# An antibody Fv against a bacterial DUF4258 domain-containing protein

Target sequence: MTIIFTNHALEQAELRGTNEVEMTVAIEQGEEIPAKKSRFMRRKNFEFNATWQGKPYQIKQVAPVFVRENEKIVVITVYTFYF

Starting Fv: VH: EVQLVESGGGLVQPGGSLRLSCAASGFTFSDSEMNWVRQAPGKGLEWVGEIEYYDVSYTTHYAESVKGRFTISRDDSKNSLYLQMNSLKTEDTAVYYCARLGDIRVRVNGKITNTGPWGQGTTVTVSS VL: DIVMTQTPLSLSVTPGQPASISCKSSQSFPPITAQISLNWVLQKPGQSPQRLIYELSNRASGVPDRFSGSGSGTDFTLKISRVEAEDVGVYYCMQDYSDSTFGQGTKLEIK

This is the structural model for those sequences.
Amino acid sequence: MTIIFTNHALEQAELRGTNEVEMTVAIEQGEEIPAKKSRFMRRKNFEFNATWQGKPYQIKQVAPVFVRENEKIVVITVYTFYF
Amino acid sequence: EVQLVESGGGLVQPGGSLRLSCAASGFTFSDSEMNWVRQAPGKGLEWVGEIEYYDVSYTTHYAESVKGRFTISRDDSKNSLYLQMNSLKTEDTAVYYCARLGDIRVRVNGKITNTGPWGQGTTVTVSS
Amino acid sequence: DIVMTQTPLSLSVTPGQPASISCKSSQSFPPITAQISLNWVLQKPGQSPQRLIYELSNRASGVPDRFSGSGSGTDFTLKISRVEAEDVGVYYCMQDYSDSTFGQGTKLEIK
Repeated sequence: MTIIFTNHALEQAELRGTNEVEMTVAIEQGEEIPAKKSRFMRRKNFEFNATWQGKPYQIKQVAPVFVRENEKIVVITVYTFYF
Repeated sequence: EVQLVESGGGLVQPGGSLRLSCAASGFTFSDSEMNWVRQAPGKGLEWVGEIEYYDVSYTTHYAESVKGRFTISRDDSKNSLYLQMNSLKTEDTAVYYCARLGDIRVRVNGKITNTGPWGQGTTVTVSS
Repeated sequence: DIVMTQTPLSLSVTPGQPASISCKSSQSFPPITAQISLNWVLQKPGQSPQRLIYELSNRASGVPDRFSGSGSGTDFTLKISRVEAEDVGVYYCMQDYSDSTFGQGTKLEIK
């Protein structure tokens, strides 16, 4: 299964403090949750124990949004949540 | 600078056809889901349809009020979005906007902006 | 289609006073979906619409911090902490979880 990242997804990852590795792990091992229309979304928690935007958090949740095209997964965006 | 500029509006009789264009600049058009939104005189905003960017055939979705009559297409090589309107009705009279409704973040001069651009609109009048 | 219902449809506010606009959806948004799908758009007199709030609570570029968005489930709110003369216009909530839909709009006027 080939995973491809759109440029938009990579920009969103940078803005939200994640990367291709974490998004790949979330797609392969994460929990599926509801997504828009023909899209898929998975989420996975990562140990963080650090500061994000001036506040400390223990957990970073990474939630890539993707579509399935033939034998490819195309990641179109990503969200992150900090706890 | 991010811009969307609509064109192609005009006066047309009921049953007629018209094609609108939207020229995009200042962001990566080929990585953007694009939308048409209209506003009838004195009324609110109404979504017309959208076109995706990530599949070969560019999946489209339409409001029920226009389904079967309107067709959205795009030409990524020209950074252009199109709306083909057939079998026009008087209730299609509106200002038509192209817009990015979701995924609004774009990179401009190394900075991420989140303006969610809309064009200035082009007016379609369907009248006998 | 998800119907978005705004109240009030018209609002007249003395400058410097707060304002609040409610938007209710015809179906509940799961928490993470609500956070990524709820938006507010402002159309000032004679102008094209412009994004005000995206992803439930984030202000678009150039939007003053007196504007804030919040909500969950079916209930969403736009608040203006201190209304100014430049805030006149029509405010729309919009969801893009499914085929996008707009509320009817709330016209804000200065008293």

The site on this DUF4258 protein has a helical face carrying H8, Q12, L15 and R16, and a basic stretch formed by K36, K37 and R39. Strands contribute the hydrophobic I76, Y79 and F81, and a loop adds T6.

Antibody residues always carry VH or VL, and unprefixed residues belong to the target. Numbering is sequential along each chain and follows no antibody scheme. Each candidate is compared with the parent sequence, the best design so far. Every structure, and every gain, loss or tie, is a computed estimate rather than a measurement.

## The helical face and the I76 patch

Q: VH R105 lies against Q12 and L15, close to the like charge of R16, and VL Q35 rests on F81. What happens with VH R105Q and VL Q35I?

A: The modelled interface deteriorates, and the parent sequence stays. VH Q105 hydrogen-bonds to R16 and VL I35 contacts Y79 and F81. These gains may not repay the lost packing on Q12 and L15 or the loss of a salt bridge from VL E55 to R16.

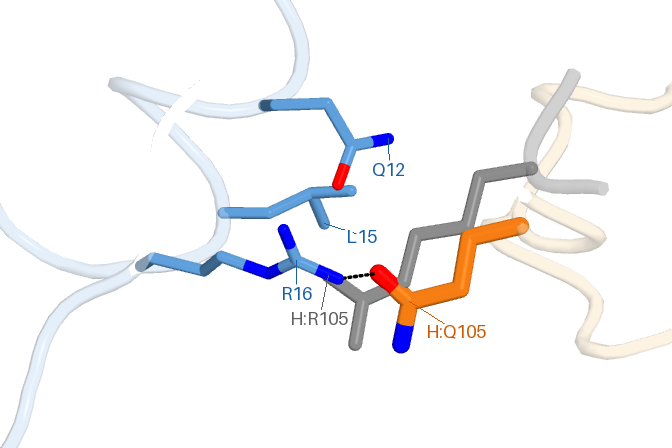
VH R105Q near Q12, L15 and R16, with the old side chain gray, the new one orange and target residues blue. Each close-up shows one of several predicted models, with close polar atoms joined by dashes; only those that persist from model to model count as bonds in the text.

Q: VH Y53 touches T6 and hydrogen-bonds to the I76 backbone, while VH I112 sits on L15. How do VH Y53V and VH I112M fare?

A: Predicted binding is about the same, so neither is kept. VH V53 loses the hydrogen bond and only grazes T6, and VH M112 still meets L15. New contacts, from VH D55 to T6 and VH V56 to V67, may compensate.

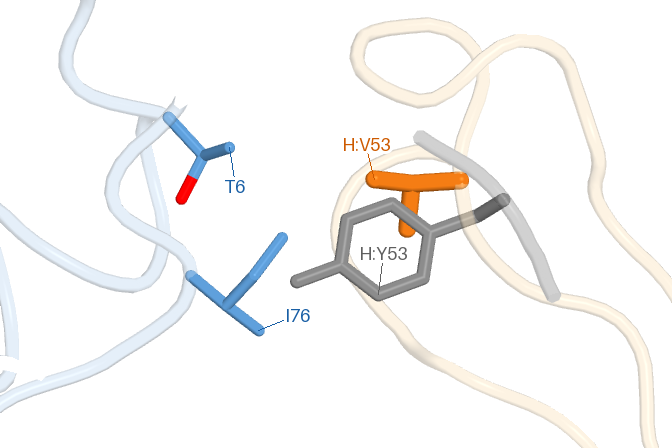
VH Y53V beside T6 and I76.

Q: VH Y54 lies against V67 and I76. What does the larger ring of VH Y54W do?

A: The modelled interface holds level, and the parent sequence stands. Tryptophan covers the same residues, suggesting that extra ring area adds little here.

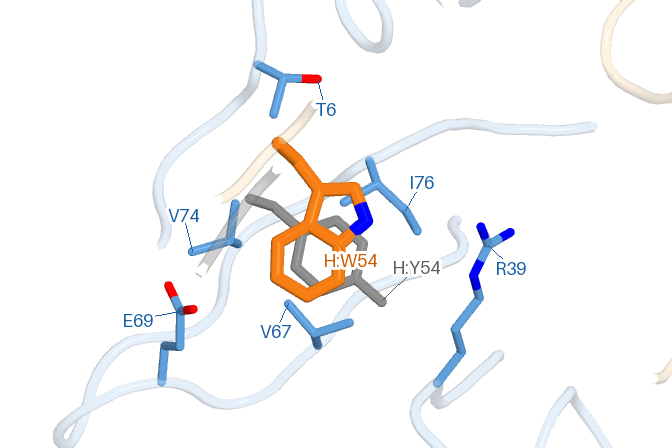
VH Y54W among T6, R39, V67, E69, V74 and I76.

Q: VH I104 has no stable contact, and VH R105 meets Q12 and L15 near R16. What follows from VH I104Q with VH R105L?

A: This candidate is predicted to bind better and becomes the parent sequence. VH Q104 reaches H8, while VH L105 nestles against L15 and R16 and makes a backbone hydrogen bond to Q12. Leucine plausibly removes charge repulsion while preserving nonpolar contact, though either substitution could be responsible.

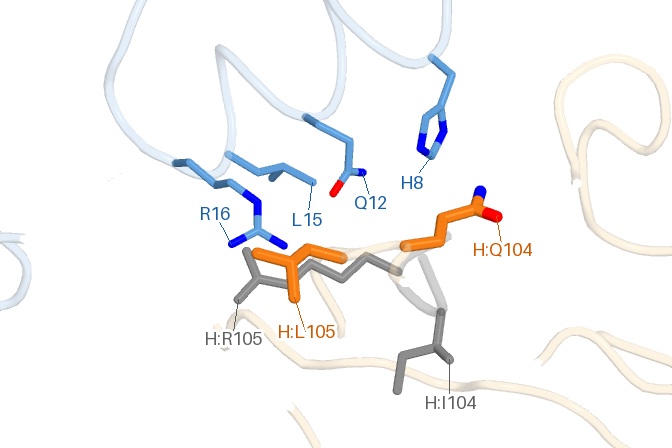
VH R105L and VH I104Q near H8, Q12, L15 and R16, with the old binder overlaid on the new pose.

## CDR-H2 and CDR-L3

Q: VH Y54 covers V67 and I76, and VL D99 forms a salt bridge with K37. Where do VH Y54R and VL D99E lead?

A: The modelled interface improves, and both substitutions carry forward. Neither new side chain holds a stable contact, but VH D55 now meets T6, VH V56 meets I76, and VH D103 gains a backbone hydrogen bond to R16. The benefit may therefore be indirect, through a resettling of the loops.

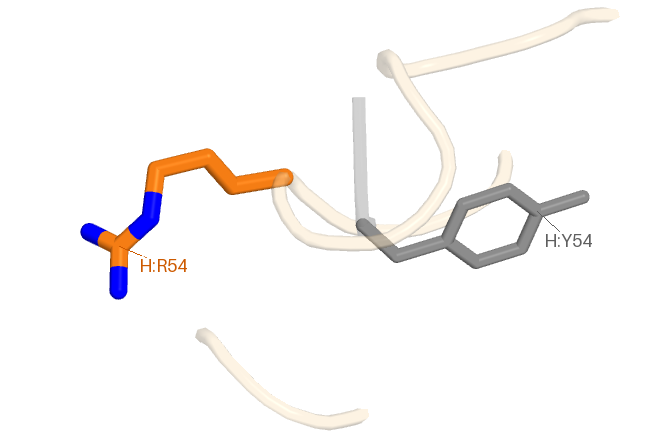
VH Y54R, with the old binder overlaid on the new pose and no target residue close enough to draw.

Q: VH Y53 bonds to the I76 backbone, and VH D55 touches T6. What about VH Y53N with VH D55L?

A: The pair is predicted to bind worse and is dropped. VH L55 spreads over T6, V74 and I76, but VH N53 loses its hold on the target and VH V56 leaves I76. The added hydrophobic contact apparently fails to cover those losses.

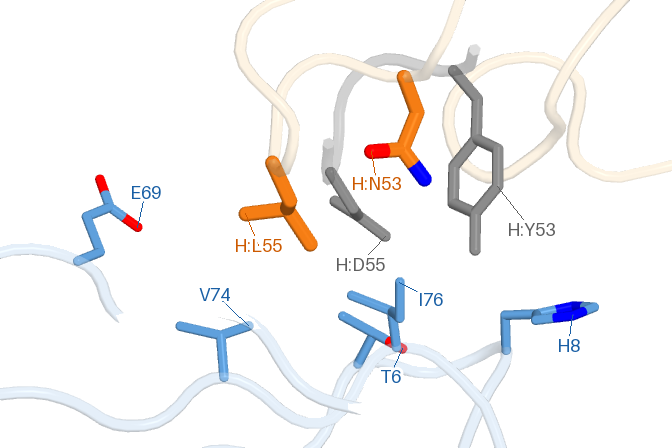
VH D55L and VH Y53N near T6, H8, E69, V74 and I76.

Q: VH V106 skims L15, and VL Y97 brushes P34, K36 and K37. Do VH V106T and VL Y97R change anything?

A: Predicted binding hardly moves, and the parent sequence remains. VH T106 and VL R97 stay peripheral, at L15 and K36 respectively. Salt bridges from VH E33 and VH E50 to K37 disappear, which suggests they are not essential.

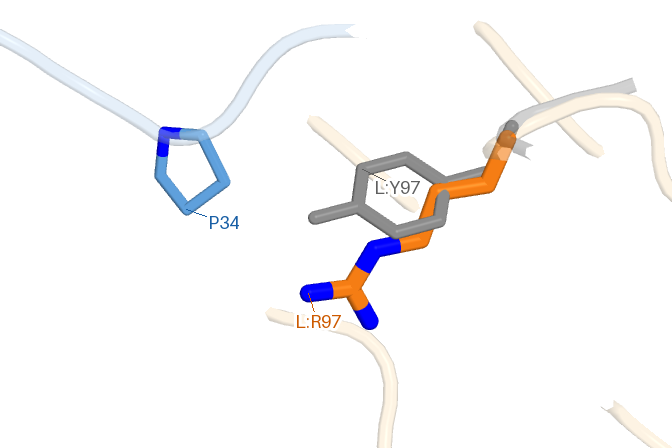
VL Y97R beside P34.

Q: With VH D55 on T6 and VH I112 on L15, what is the effect of VH D55T and VH I112V?

A: The modelled interface is about as good as before, and neither is adopted. VH T55 picks up I76 as VH V56 lets it go, perhaps an even trade. VH V112 keeps the L15 contact.

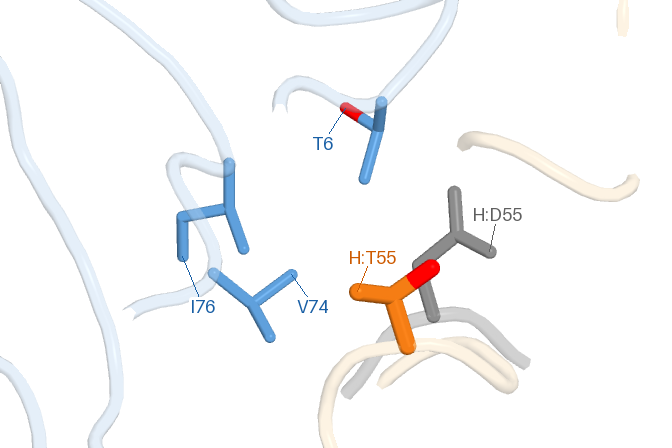
VH D55T near T6, V74 and I76.

Q: Suppose VH D55T, at the T6 contact, comes with VH Y53S, at the hydrogen bond to I76. What then?

A: This candidate is predicted to bind worse and is set aside. VH T55 meets V74 and I76, while VH S53 makes no lasting contact. Since the threonine is tolerated in the previous pairing, suspicion falls on the serine. Both small polar replacements for VH Y53 accompany a decline, whereas valine ties on an earlier parent sequence, so nonpolar bulk may matter more than the hydrogen bond.

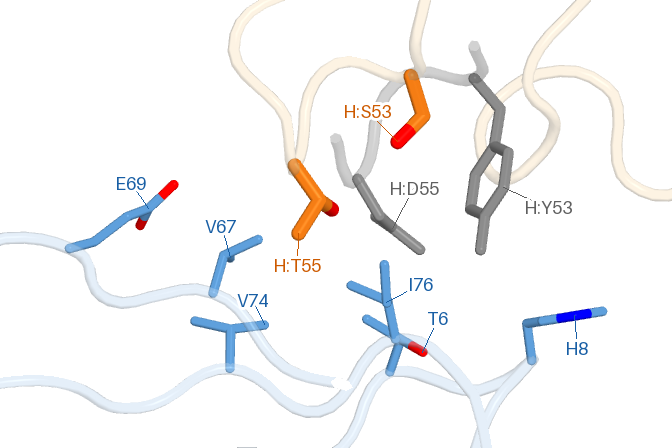
VH D55T and VH Y53S among T6, H8, V67, E69, V74 and I76.

Q: VH V56 rests on I76, and VL Y97 lightly touches P34, K36 and K37. How does the model respond to VH V56K and VL Y97F?

A: The modelled interface deteriorates, so both are discarded. VL F97 settles on A35, but VH K56 gives up I76. Lysine probably suits that hydrophobic patch poorly, although the pairing leaves the cause open.

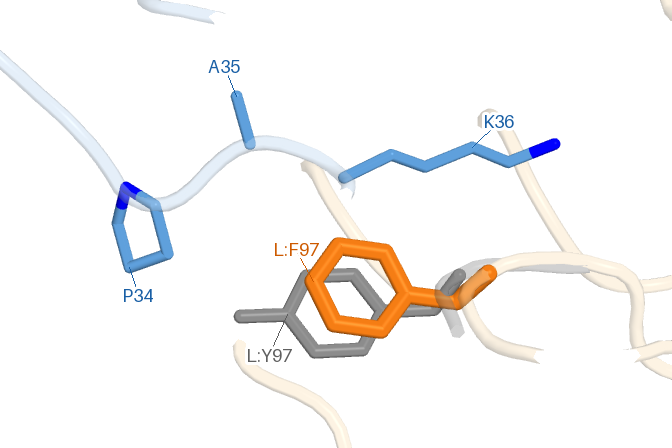
VL Y97F beside P34, A35 and K36.

## Around L15, R16 and K36

Q: VH R107 leans on L15, and VL D96 lies against K36 in a salt bridge. What comes of VH R107H and VL D96I?

A: Predicted binding is worse, and the parent sequence is retained. VH H107 keeps L15, but VL I96 scarcely reaches K36, and the salt bridges to K37 also vanish. A likely cost is that isoleucine offers the K36 amine neither a charge nor a hydrogen bond.

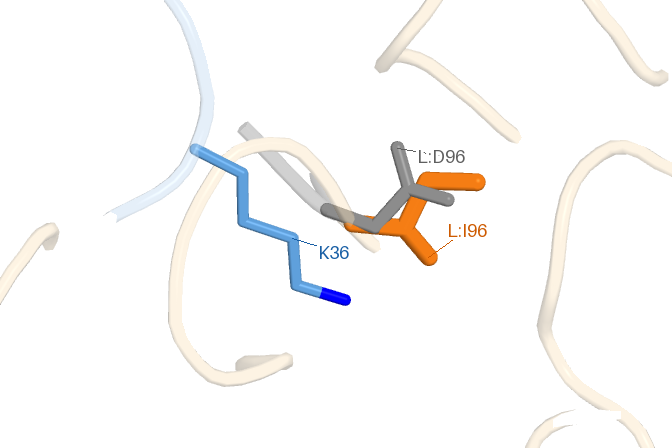
VL D96I next to K36.

Q: VH I112 contacts L15. What does a swap to its isomer, VH I112L, do alone?

A: The candidate is predicted to bind far worse and is rejected. Leucine still touches L15 and no other contact changes, so the contacts do not explain the drop. Methionine and valine are tolerated in their pairings, which argues against a simple rule of size or branching.

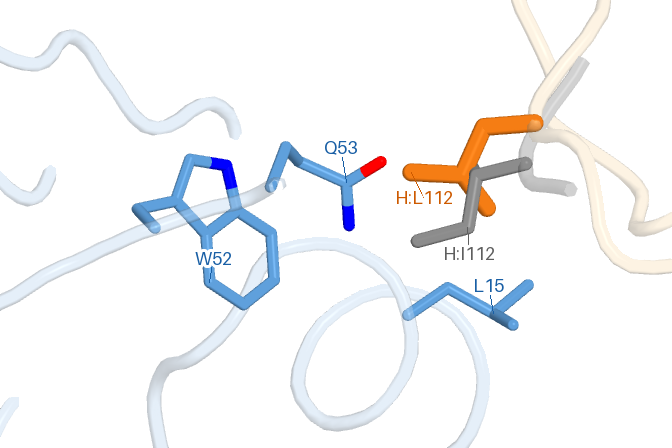
VH I112L near L15, W52 and Q53.

Q: VL I36 sits on Y79 and F81, and VL E55 forms a salt bridge with R16. What if VL I36V and VL E55D trim a carbon from each?

A: The modelled interface deteriorates, and neither goes forward. VL V36 keeps both aromatic partners, while VL D55 loses the salt bridge and only brushes R16. Aspartate has the same charge as glutamate but probably lacks the reach.

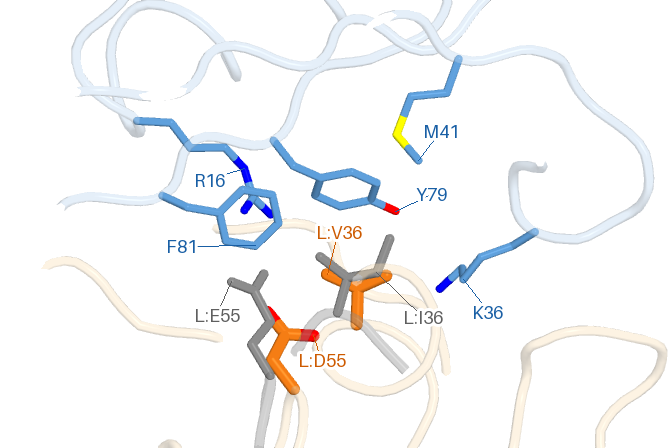
VL I36V and VL E55D with R16, K36, M41, Y79 and F81.

Q: VL D96 pairs with K36, and VL Y97 skirts P34, K36 and K37. How do VL D96Y and VL Y97T compare?

A: In predicted binding they roughly tie with the parent sequence, which stays. VL Y96 hydrogen-bonds to K36, and VL T97 grazes it. VH E50 and VH E52 gain salt bridges to K36 as those to K37 are lost. These new polar partners may stand in for the aspartate.

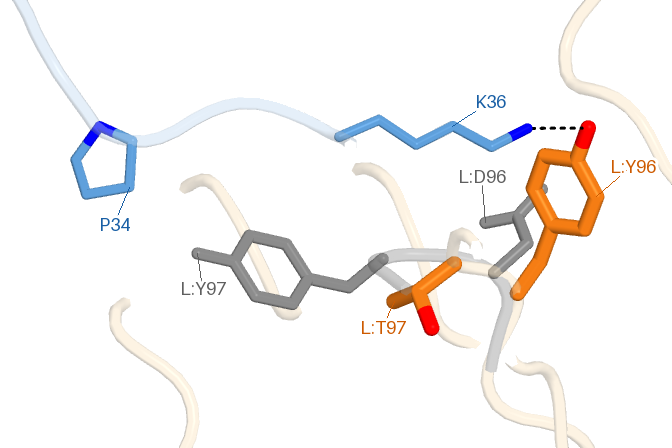
VL Y97T and VL D96Y beside P34 and K36.

Q: VH E52 forms a salt bridge with R39, as VL D96 does with K36. What results from VH E52P and VL D96G?

A: The modelled interface deteriorates, and the candidate is dropped. VH P52 has no stable contact, and VL G96 hardly meets K36. VH E50 picks up a salt bridge to K36, apparently too little to offset the lost pairings. Proline and glycine may also alter loop shape.

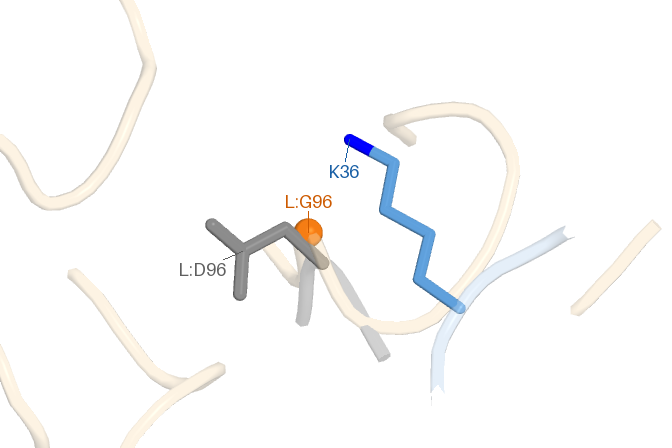
VL D96G next to K36.

Q: VH V106 makes only glancing contact with L15. What does VH V106E do?

A: It is predicted to bind better and is kept. VH E106 still only skims L15, and VH E50 loses its packing against K37, so the contacts offer no explanation. A longer-range attraction to the basic residues of the site is one possibility.

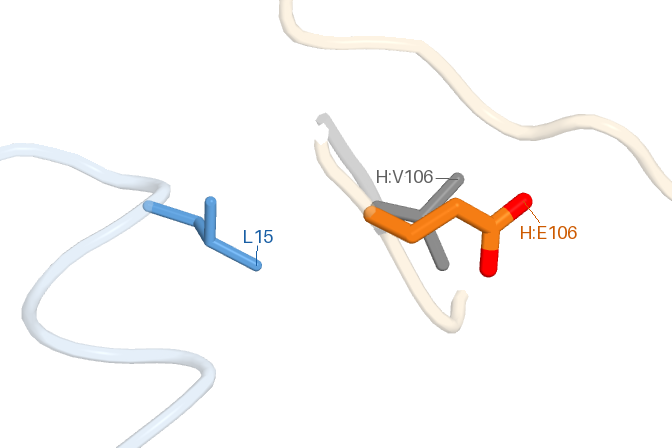
VH V106E beside L15.

## The whole interface

The best candidate of the series carries VH Y54R, VH I104Q, VH R105L, VH V106E and VL D99E. It is predicted to bind far better than the start, and its interface is modelled with confidence.

Final Fv: VH: EVQLVESGGGLVQPGGSLRLSCAASGFTFSDSEMNWVRQAPGKGLEWVGEIEYRDVSYTTHYAESVKGRFTISRDDSKNSLYLQMNSLKTEDTAVYYCARLGDQLERVNGKITNTGPWGQGTTVTVSS VL: DIVMTQTPLSLSVTPGQPASISCKSSQSFPPITAQISLNWVLQKPGQSPQRLIYELSNRASGVPDRFSGSGSGTDFTLKISRVEAEDVGVYYCMQDYSESTFGQGTKLEIK

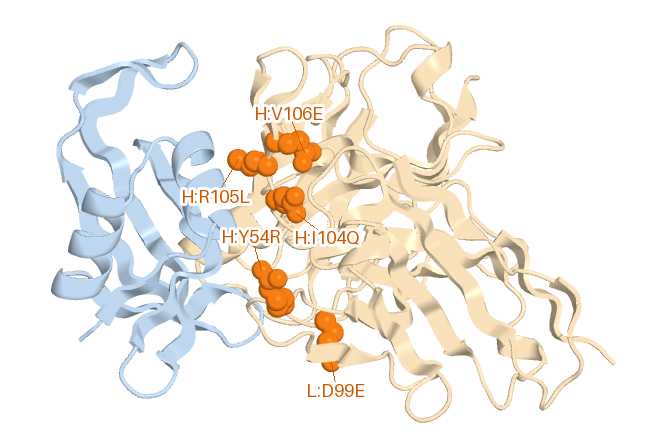
The final complex, with the target pale blue, the binder pale orange and side chains that differ from the start as orange spheres.

On the helical face, the predictions favor VH Q104 against H8 together with the uncharged VH L105 across L15 and R16. They prefer glutamate to valine at VH 106, and an acid at VL 55 that is long enough to reach R16. VH I112 covers L15, where valine and methionine appear acceptable.

Along the basic stretch, they favor acidic or hydrogen-bonding partners, notably VH E52 for R39 and VL D96 for K36, while the salt bridges to K37 seem more dispensable. The final model places nonpolar side chains on the hydrophobic strands, with VH V56 on I76 and VL I36 on Y79 and F81. VH Y53 ends up against H8, and VH 54 needs no aromatic ring.

The clearest thing to avoid is leucine at VH 112. With less certainty, because the substitutions come in pairs, the predictions also disfavor small polar residues at VH 53, lysine at VH 56, proline at VH 52, a shortened acid at VL 55, and residues at VL 96 that offer K36 no polar side chain.